# Fitting an antibody to a helical face of a DUF479 protein

A protein surface that mixes aromatic rings with charged side chains poses a chemical problem: a binder must cover the nonpolar parts without stranding a charge or a hydrogen-bonding group. The largely helical site considered here belongs to a DUF479 domain-containing protein from a Bacteroidota bacterium. All structures and binding outcomes were computer predictions, not measurements.

Target sequence, possibly a single domain: MNFLAHLYLSCEEEELMIGNFIADSVKGRAFLNFSAGIRRGILLHRAIDHFTDQHSVTRTSVSRLRPAYGKYSGVIIDIFYDHFLAAGWSRFSEQPLADFSSSVQAVLVRYRPIMPLRSQQFLEYMIRKNIPMPYATLQGIEEVLYGMSRRAKFENRMYAAVKELNAHYRDFGLEFELFFPELCRFAEQKKSELAKQ

Starting antibody Fv: VH: QVQLVQSGAEVKKPGASVKVSCKASGFTGRFSEIHWVRQAPGQRLEWMGWIWLRSTFPIYDAKFQGRVTITRDTSASTAYMELSSLRSEDTAVYYCARNNVTINGLDVWGQGTLVTVSS VL: DIVMTQSPDSLAVSLGERATINCKSSQSLYSSAEGKNVLAWYQQKPGQPPKLLIYWASNRASGVPDRFSGSGSGTDFTLTISSLQAEDVAVYYCKQSASLVTFGGGTKVEIK

Predicted complex (target, then binder):
Amino acid sequence: MNFLAHLYLSCEEEELMIGNFIADSVKGRAFLNFSAGIRRGILLHRAIDHFTDQHSVTRTSVSRLRPAYGKYSGVIIDIFYDHFLAAGWSRFSEQPLADFSSSVQAVLVRYRPIMPLRSQQFLEYMIRKNIPMPYATLQGIEEVLYGMSRRAKFENRMYAAVKELNAHYRDFGLEFELFFPELCRFAEQKKSELAKQ
Amino acid sequence: QVQLVQSGAEVKKPGASVKVSCKASGFTGRFSEIHWVRQAPGQRLEWMGWIWLRSTFPIYDAKFQGRVTITRDTSASTAYMELSSLRSEDTAVYYCARNNVTINGLDVWGQGTLVTVSS
Amino acid sequence: DIVMTQSPDSLAVSLGERATINCKSSQSLYSSAEGKNVLAWYQQKPGQPPKLLIYWASNRASGVPDRFSGSGSGTDFTLTISSLQAEDVAVYYCKQSASLVTFGGGTKVEIK
């Protein structure tokens, strides 16, 4: 999953959310340098990504993109699923997406001084682009994919992937609807397990 | 503790609709799931669908798609199941049940609602 | 669609003896994403709603006596009642929730 789903699943505790937000910038055992709450957030992020990558439904979505997008197919599907979460947000939250976005940004800004440099740079990007608000539209998804395409280490065509979202919109939407409730159950189970440690 | 209380028995004619309520108490999680399961006399349990009590995200079994509507009223902590175009084969006890997401199991059940469809 | 098949349809067992109920799925119930077999067992007595006995194939639910145990993986699962008691007369259902939800056809357990 991409940033919206990760934040949505971790937003009940500030340090859990911070750990989840910075996880991609924290390699291996470096997570031991953080507070217990932030460590749980890092571990939760890794578990959510592993669950997503191993799920049969997400594999179906990824396989649809693999001929054209190869190794980027997984990250593209993560963005597509965040689109369905944002576009259908009122189905998943009583709080408007704009209010959720504002509350999350306030927490992230307050914790900025303890973040790795890459996470601080990404936070600046999120504020500038008002992420996750753009995820709700095809135009916003196109802009996100363009930004990712420019940041990727290898040559890729991720900026073109919005055409696939549009062409197979119903299929991707149905796959998200099957997958996302299972992810929510898993995240609740994992948070409970981590709280015991 | 967690309880589910269902609306009372109903008698309906073929072609009518029925709407069964399921009031939940003691639920505290964001992802409180209410499932609907029916059982015709002497028959197996038959899953119909589920919804999050705090959202509008229903999931249906394919055989009920198009006839079942599962909804909720979050302020009343109540889920609803509506079955349309009733037939005599829809005569059953209709249960709501909570899925405990920590164990992924239906661990709390309503008392059941008998729906009788007869001409 | 995952098909769930229980056997036998009915079973008569003497008090204190072992009862064994089998459940087979048309597809594996092992979720590599969860690392678990997503199968549960339920007990239903006449005029009552079902009661959860076993979750994740082998975990007893709270308050369930030790004589109930679940085993199996993949497509083949077993509920065992090690020493049948009078109050264990019921219909037993397996349930998969790996892909939506499907109940088995049930197994009626009676005293011989």

The prefixes H: and L: mark the heavy and light chains, and unprefixed residues belong to the target. Numbering runs sequentially along each chain. Each variant was made from, and compared with, the parent sequence, meaning the best design up to that point.

## Contacts from CDR-L1 and CDR-H2

The first mutation, L:Glu34→Phe, replaced a glutamate that lay against Phe51 and near the like charge of Glu182. Predicted binding was improved, and this variant became the parent sequence. The ring contacted Phe51, Glu182 and Phe186, so it probably both relieved repulsion and filled an aromatic patch. Elsewhere, H:Thr74 gained a hydrogen bond to Glu94, while the H:Val101 backbone lost one to Gln189.

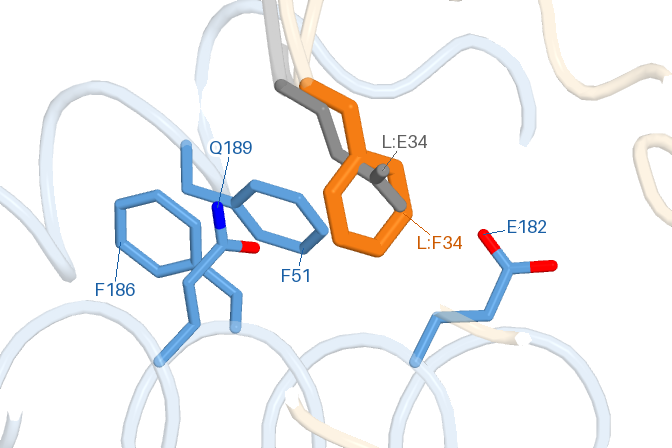
L:Glu34→Phe with Phe51, Glu182, Phe186 and Gln189, showing the old side chain in gray, the new in orange and target residues in blue. In every panel, a dashed line is a polar contact in that particular model; some don't hold up in repeat predictions, and the text doesn't count them.

H:Ser55→Ala removed a hydroxyl from a residue that hydrogen-bonded to the Arg91 backbone and touched Phe92. Computed binding went up sharply, and the mutation was kept. Alanine still met Phe92, H:Trp52 reached Phe180, and the bond to Gln189 returned as that to Glu94 disappeared. Beside an aromatic ring, the serine's hydrogen bond may not have repaid the cost of taking its hydroxyl out of water.

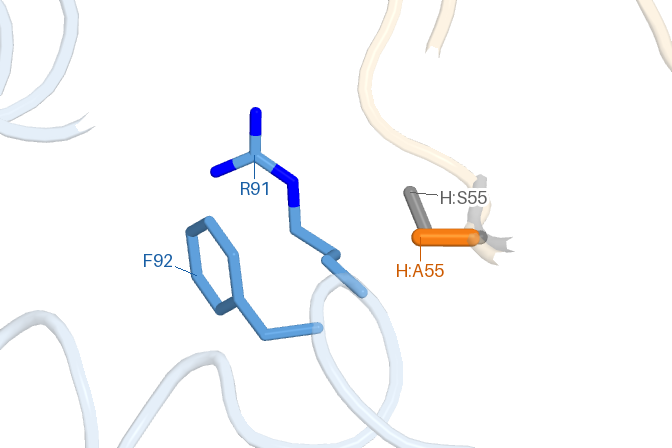
H:Ser55→Ala with Arg91 and Phe92.

## The Tyr8 patch and the light-chain edge

One variant combined H:Phe31→His, H:Thr102→Leu and L:Ala98→Tyr. The phenylalanine had nestled among Tyr8, Leu9, Cys184 and Glu188, whereas the threonine only grazed Gln189 and the alanine Glu182. Predicted binding was greatly reduced. Histidine hydrogen-bonded to Tyr8 and Glu188 but left Leu9, leucine met Gln189 and Ser192, and tyrosine found no stable partner. CDR-L1 also lost contact with Gln54. This variant alone could not show which mutation was responsible.

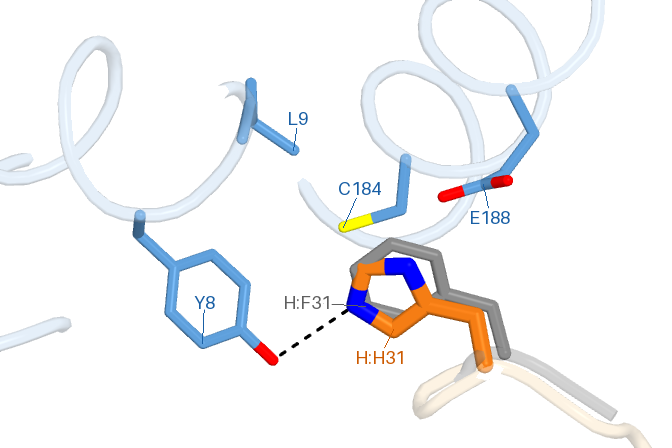
H:Phe31→His with Tyr8, Leu9, Cys184 and Glu188.

H:Ala55→Ser, L:Ala33→Tyr and L:Ala98→Asp replaced alanines that had contacted, respectively, Phe92, the cluster of Phe51, Gln54 and His55, and the edge of Glu182. Computed binding fell steeply, and the antibody could not be placed reliably on the target. The restored hydroxyl, the bulky ring and an acid near Glu182 were all plausible contributors.

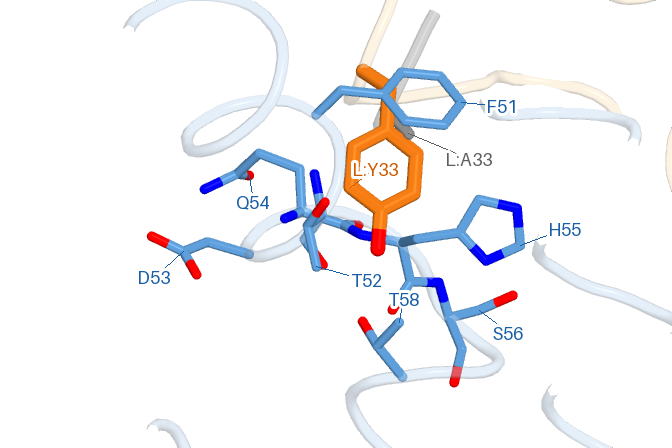
L:Ala33→Tyr, with the variant laid onto the earlier design's pose, beside target residues including Phe51, Gln54 and His55.

H:Phe31→His was then made alone, again replacing the ring that touched Tyr8, Leu9, Cys184 and Glu188. Predicted binding dropped a long way. Hydrogen bonds to Tyr8 and Glu188 formed, but the Leu9 contact vanished, as did the salt bridge from H:Arg30 to Glu12. In this parent sequence, the new polar bonds apparently could not make up for those losses.

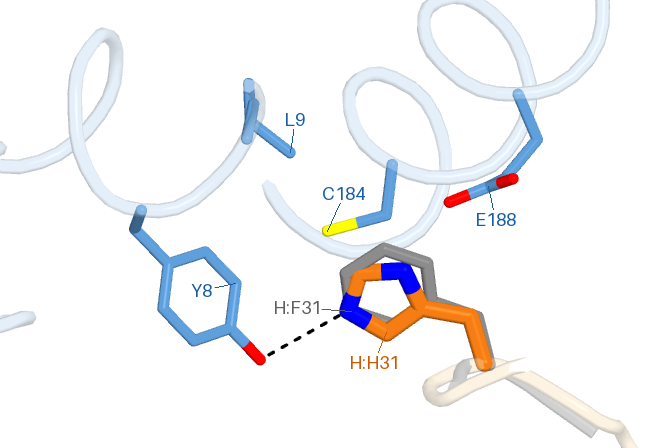
H:Phe31→His with Tyr8, Leu9, Cys184 and Glu188.

H:Phe31→Leu put a branched aliphatic side chain into the same patch. Computed binding went down heavily, and no dependable arrangement of the complex emerged. Hydrophobicity alone seemed insufficient, perhaps because leucine lacks the ring's reach and flat face.

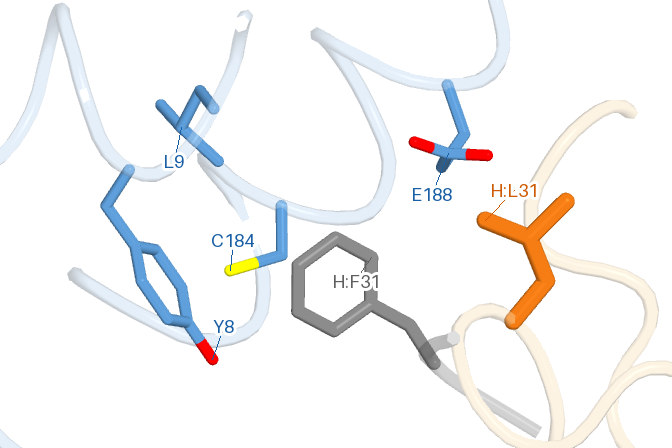
H:Phe31→Leu, with the variant laid onto the earlier design's pose, among Tyr8, Leu9, Cys184 and Glu188.

## CDR-H3 and the surrounding loops

H:Pro58→Lys, H:Thr102→Leu and L:Ser32→Ala came together. Proline had no lasting target contact, threonine brushed Gln189, and serine hydrogen-bonded to the Gln54 backbone. Predicted binding was improved, and all three mutations passed into the parent sequence. Leucine rested against Glu188 and Gln189, lysine remained unpartnered, and alanine only skimmed Gln54. H:Phe57 gained a backbone-to-backbone hydrogen bond with Arg91. Added packing may have helped, although no mutation was isolated.

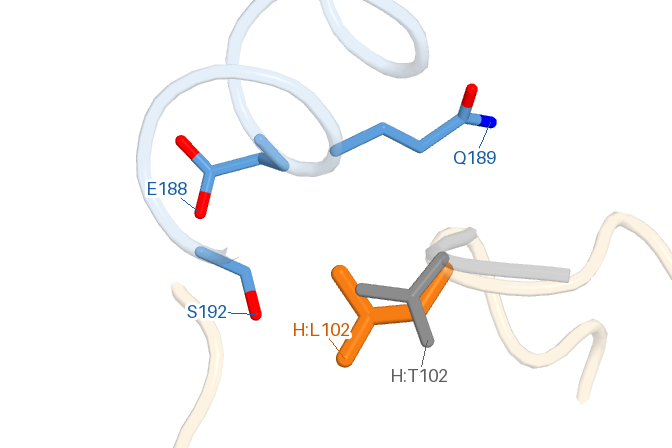
H:Thr102→Leu with Glu188, Gln189 and Ser192.

Another variant carried H:Arg30→Gly, H:Val101→Asn and L:Phe34→Glu. Arginine had bonded to Glu12 and the Tyr8 backbone, though near the like charge of Lys191. Valine had lain against Arg185 and Glu188, and phenylalanine against Phe51, Glu182 and Phe186. Computed binding went down. Glycine lost the arginine's bonds, asparagine hydrogen-bonded to Glu188, and glutamate again approached Glu182. Undoing the earlier gain at L:34 probably contributed, and losing the salt bridge may have too.

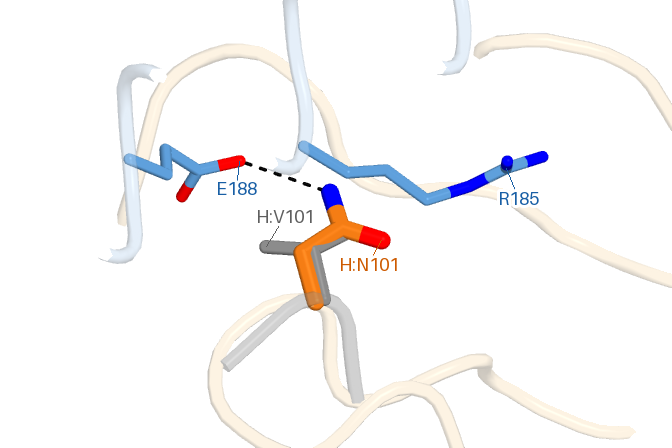
H:Val101→Asn with Arg185 and Glu188.

H:Asn104→Gly removed a side chain that only just reached Arg185. Predicted binding was essentially unchanged, so the parent sequence stood. Glycine made no persistent contact, suggesting that the asparagine had added little.

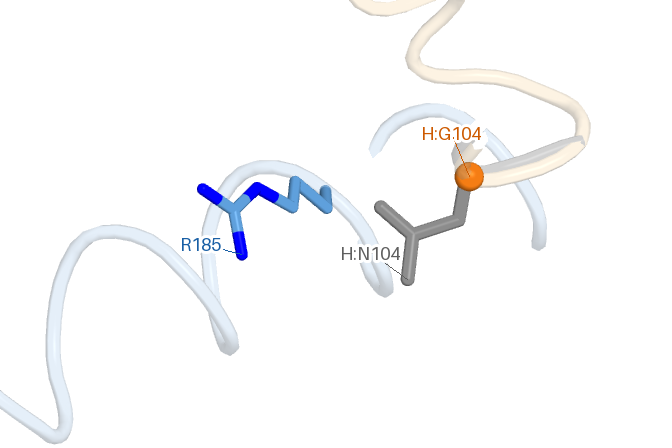
H:Asn104→Gly with Arg185.

L:Ala33→Tyr, now on its own, enlarged the residue tucked against Phe51, Gln54 and His55. Predicted binding was reduced. Tyrosine retained only Phe51, and neighboring L:Phe34 exchanged its Glu182 contact for Gln189. The ring was probably too large to let the loop sit as before.

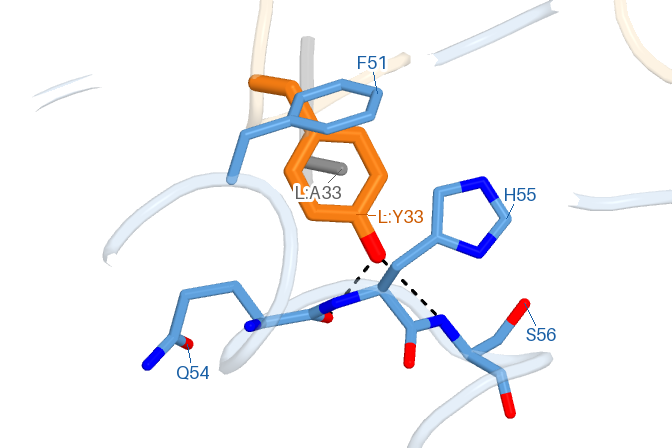
L:Ala33→Tyr with Phe51, Gln54, His55 and Ser56.

H:Phe31→His was next combined with H:Asn99→Leu and H:Val101→Ser. Phenylalanine had occupied the Tyr8 patch, asparagine had lightly touched Arg185, and valine had covered Arg185 and Glu188. Computed binding stayed about level, and the variant was not adopted. Histidine hydrogen-bonded to Tyr8 and again left Leu9, while leucine and serine both contacted Arg185. This time the H:Arg30 salt bridge survived. The accompanying mutations or the newer parent sequence may have offset the histidine's cost, but the contacts did not settle which.

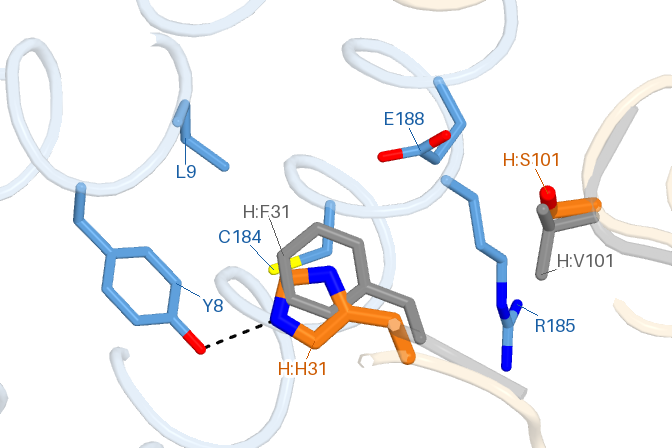
H:Phe31→His and H:Val101→Ser with Tyr8, Leu9, Cys184, Arg185 and Glu188.

H:Val101→Leu lengthened the side chain lying against Arg185 and Glu188, at a position whose backbone bonded to Gln189. Predicted binding hardly moved, and valine stayed. Leucine preserved these contacts, but H:Leu102 lost Glu188, so the extra bulk seemed to bring no net gain.

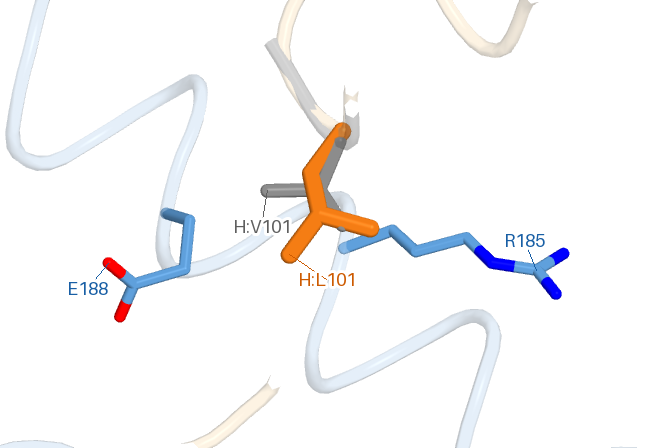
H:Val101→Leu with Arg185 and Glu188.

## Positions around Glu94, Phe51 and Arg185

H:Arg54→Leu removed a positive charge in marginal contact with Glu94. Computed binding remained about the same, and the parent sequence was retained. Leucine was equally peripheral, implying that the opposite charges had not formed an important pair.

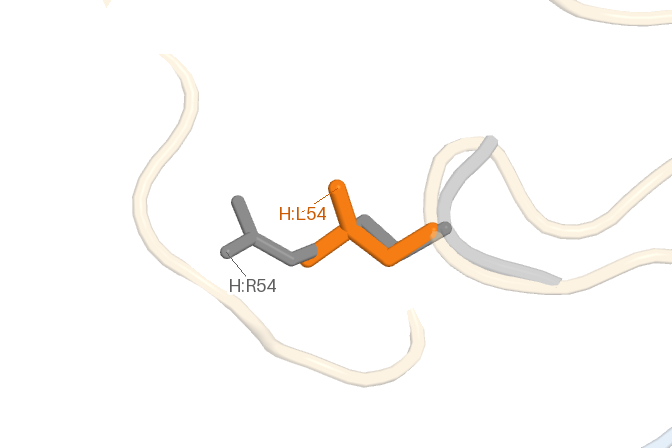
H:Arg54→Leu, with no target residue close enough to be drawn.

H:Arg54→Phe exchanged the same arginine, at the fringe of Glu94, for a ring. Predicted binding was again unchanged, and arginine remained. The ring scarcely reached Glu94 and apparently had no surface to cover.

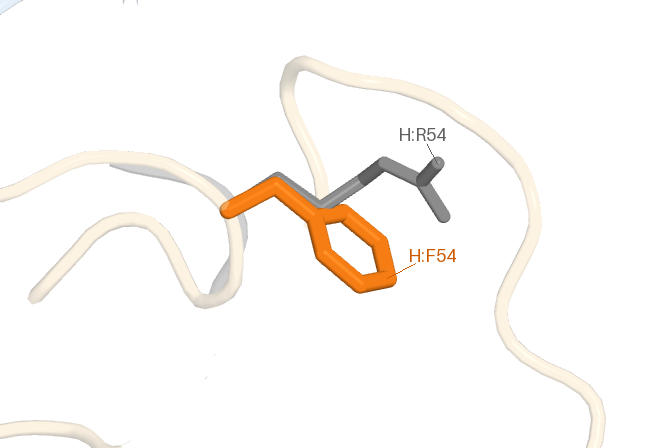
H:Arg54→Phe, with no target residue near enough to be drawn.

L:Ala33→His replaced the methyl group beside Phe51, Gln54 and His55 with an imidazole. Computed binding went down. Histidine kept Phe51 and Gln54 but lost His55, and L:Phe34 again traded Glu182 for Gln189. The resemblance to tyrosine pointed to limited room.

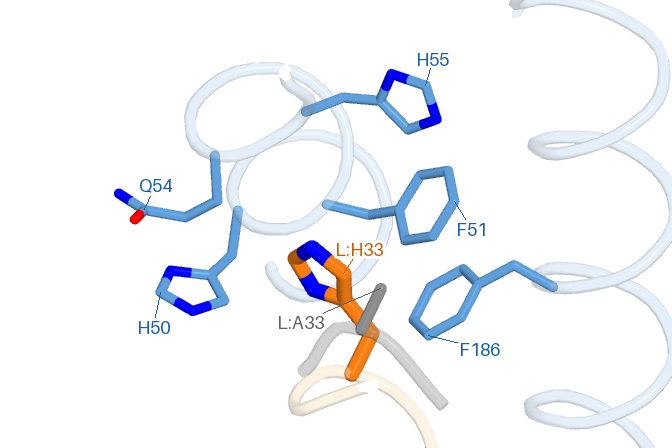
L:Ala33→His, with the old binder laid onto the new pose, beside His50, Phe51, Gln54, His55 and Phe186.

H:Val101→Glu introduced an acid where valine met Arg185 and Glu188. Predicted binding showed no real change, and the mutation was not kept. Glutamate maintained both contacts and the backbone bond to Gln189, without forming a salt bridge. Attraction to Arg185 and repulsion from Glu188 may have canceled, or the side chain may simply have mattered little.

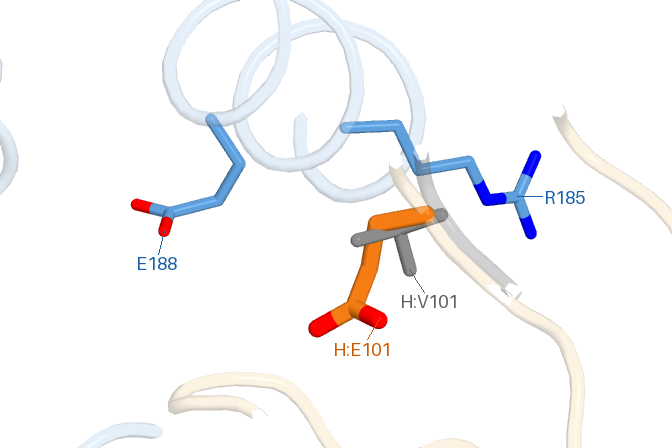
H:Val101→Glu with Arg185 and Glu188.

## What this target wants from a binder

The best design carried L:Glu34→Phe, H:Ser55→Ala, H:Pro58→Lys, H:Thr102→Leu and L:Ser32→Ala. Its predicted binding was greatly improved over the start, and its interface was modelled with confidence.

Final sequence: VH: QVQLVQSGAEVKKPGASVKVSCKASGFTGRFSEIHWVRQAPGQRLEWMGWIWLRATFKIYDAKFQGRVTITRDTSASTAYMELSSLRSEDTAVYYCARNNVLINGLDVWGQGTLVTVSS VL: DIVMTQSPDSLAVSLGERATINCKSSQSLYSAAFGKNVLAWYQQKPGQPPKLLIYWASNRASGVPDRFSGSGSGTDFTLTISSLQAEDVAVYYCKQSASLVTFGGGTKVEIK

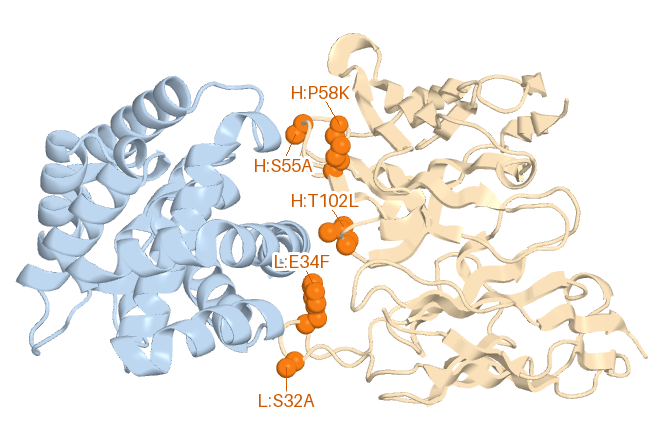
The whole final complex, with the target in pale blue, the binder in pale orange and side chains that differ from the start as orange spheres.

The predictions favored phenylalanine at H:31, against Tyr8, Leu9 and Cys184, and at L:34, against Phe51 and Phe186. They favored small nonpolar residues in close quarters, with alanine at H:55 beside Phe92 and at L:33 beside Gln54 and His55. Leucine at H:102 covered Glu188 and Gln189, though it helped only as part of a combination.

H:Trp50, H:Trp52 and H:Phe57 together covered Phe92, Phe180 and Pro181, while H:Arg30 and H:Glu33 formed salt bridges with Glu12 and Arg185. None of these was mutated alone, so their importance was inferred from contacts. H:54, H:101 and H:104 tolerated the single substitutions tried, with H:101 keeping its backbone bond to Gln189.

The predictions argued against an acid at L:34 near Glu182, a hydroxyl at H:55, a ring at L:33, and leucine at H:31, where histidine was tolerated in only one combination. On this surface, an extra hydrogen bond was a less reliable route to better computed binding than a nonpolar side chain of suitable size and shape.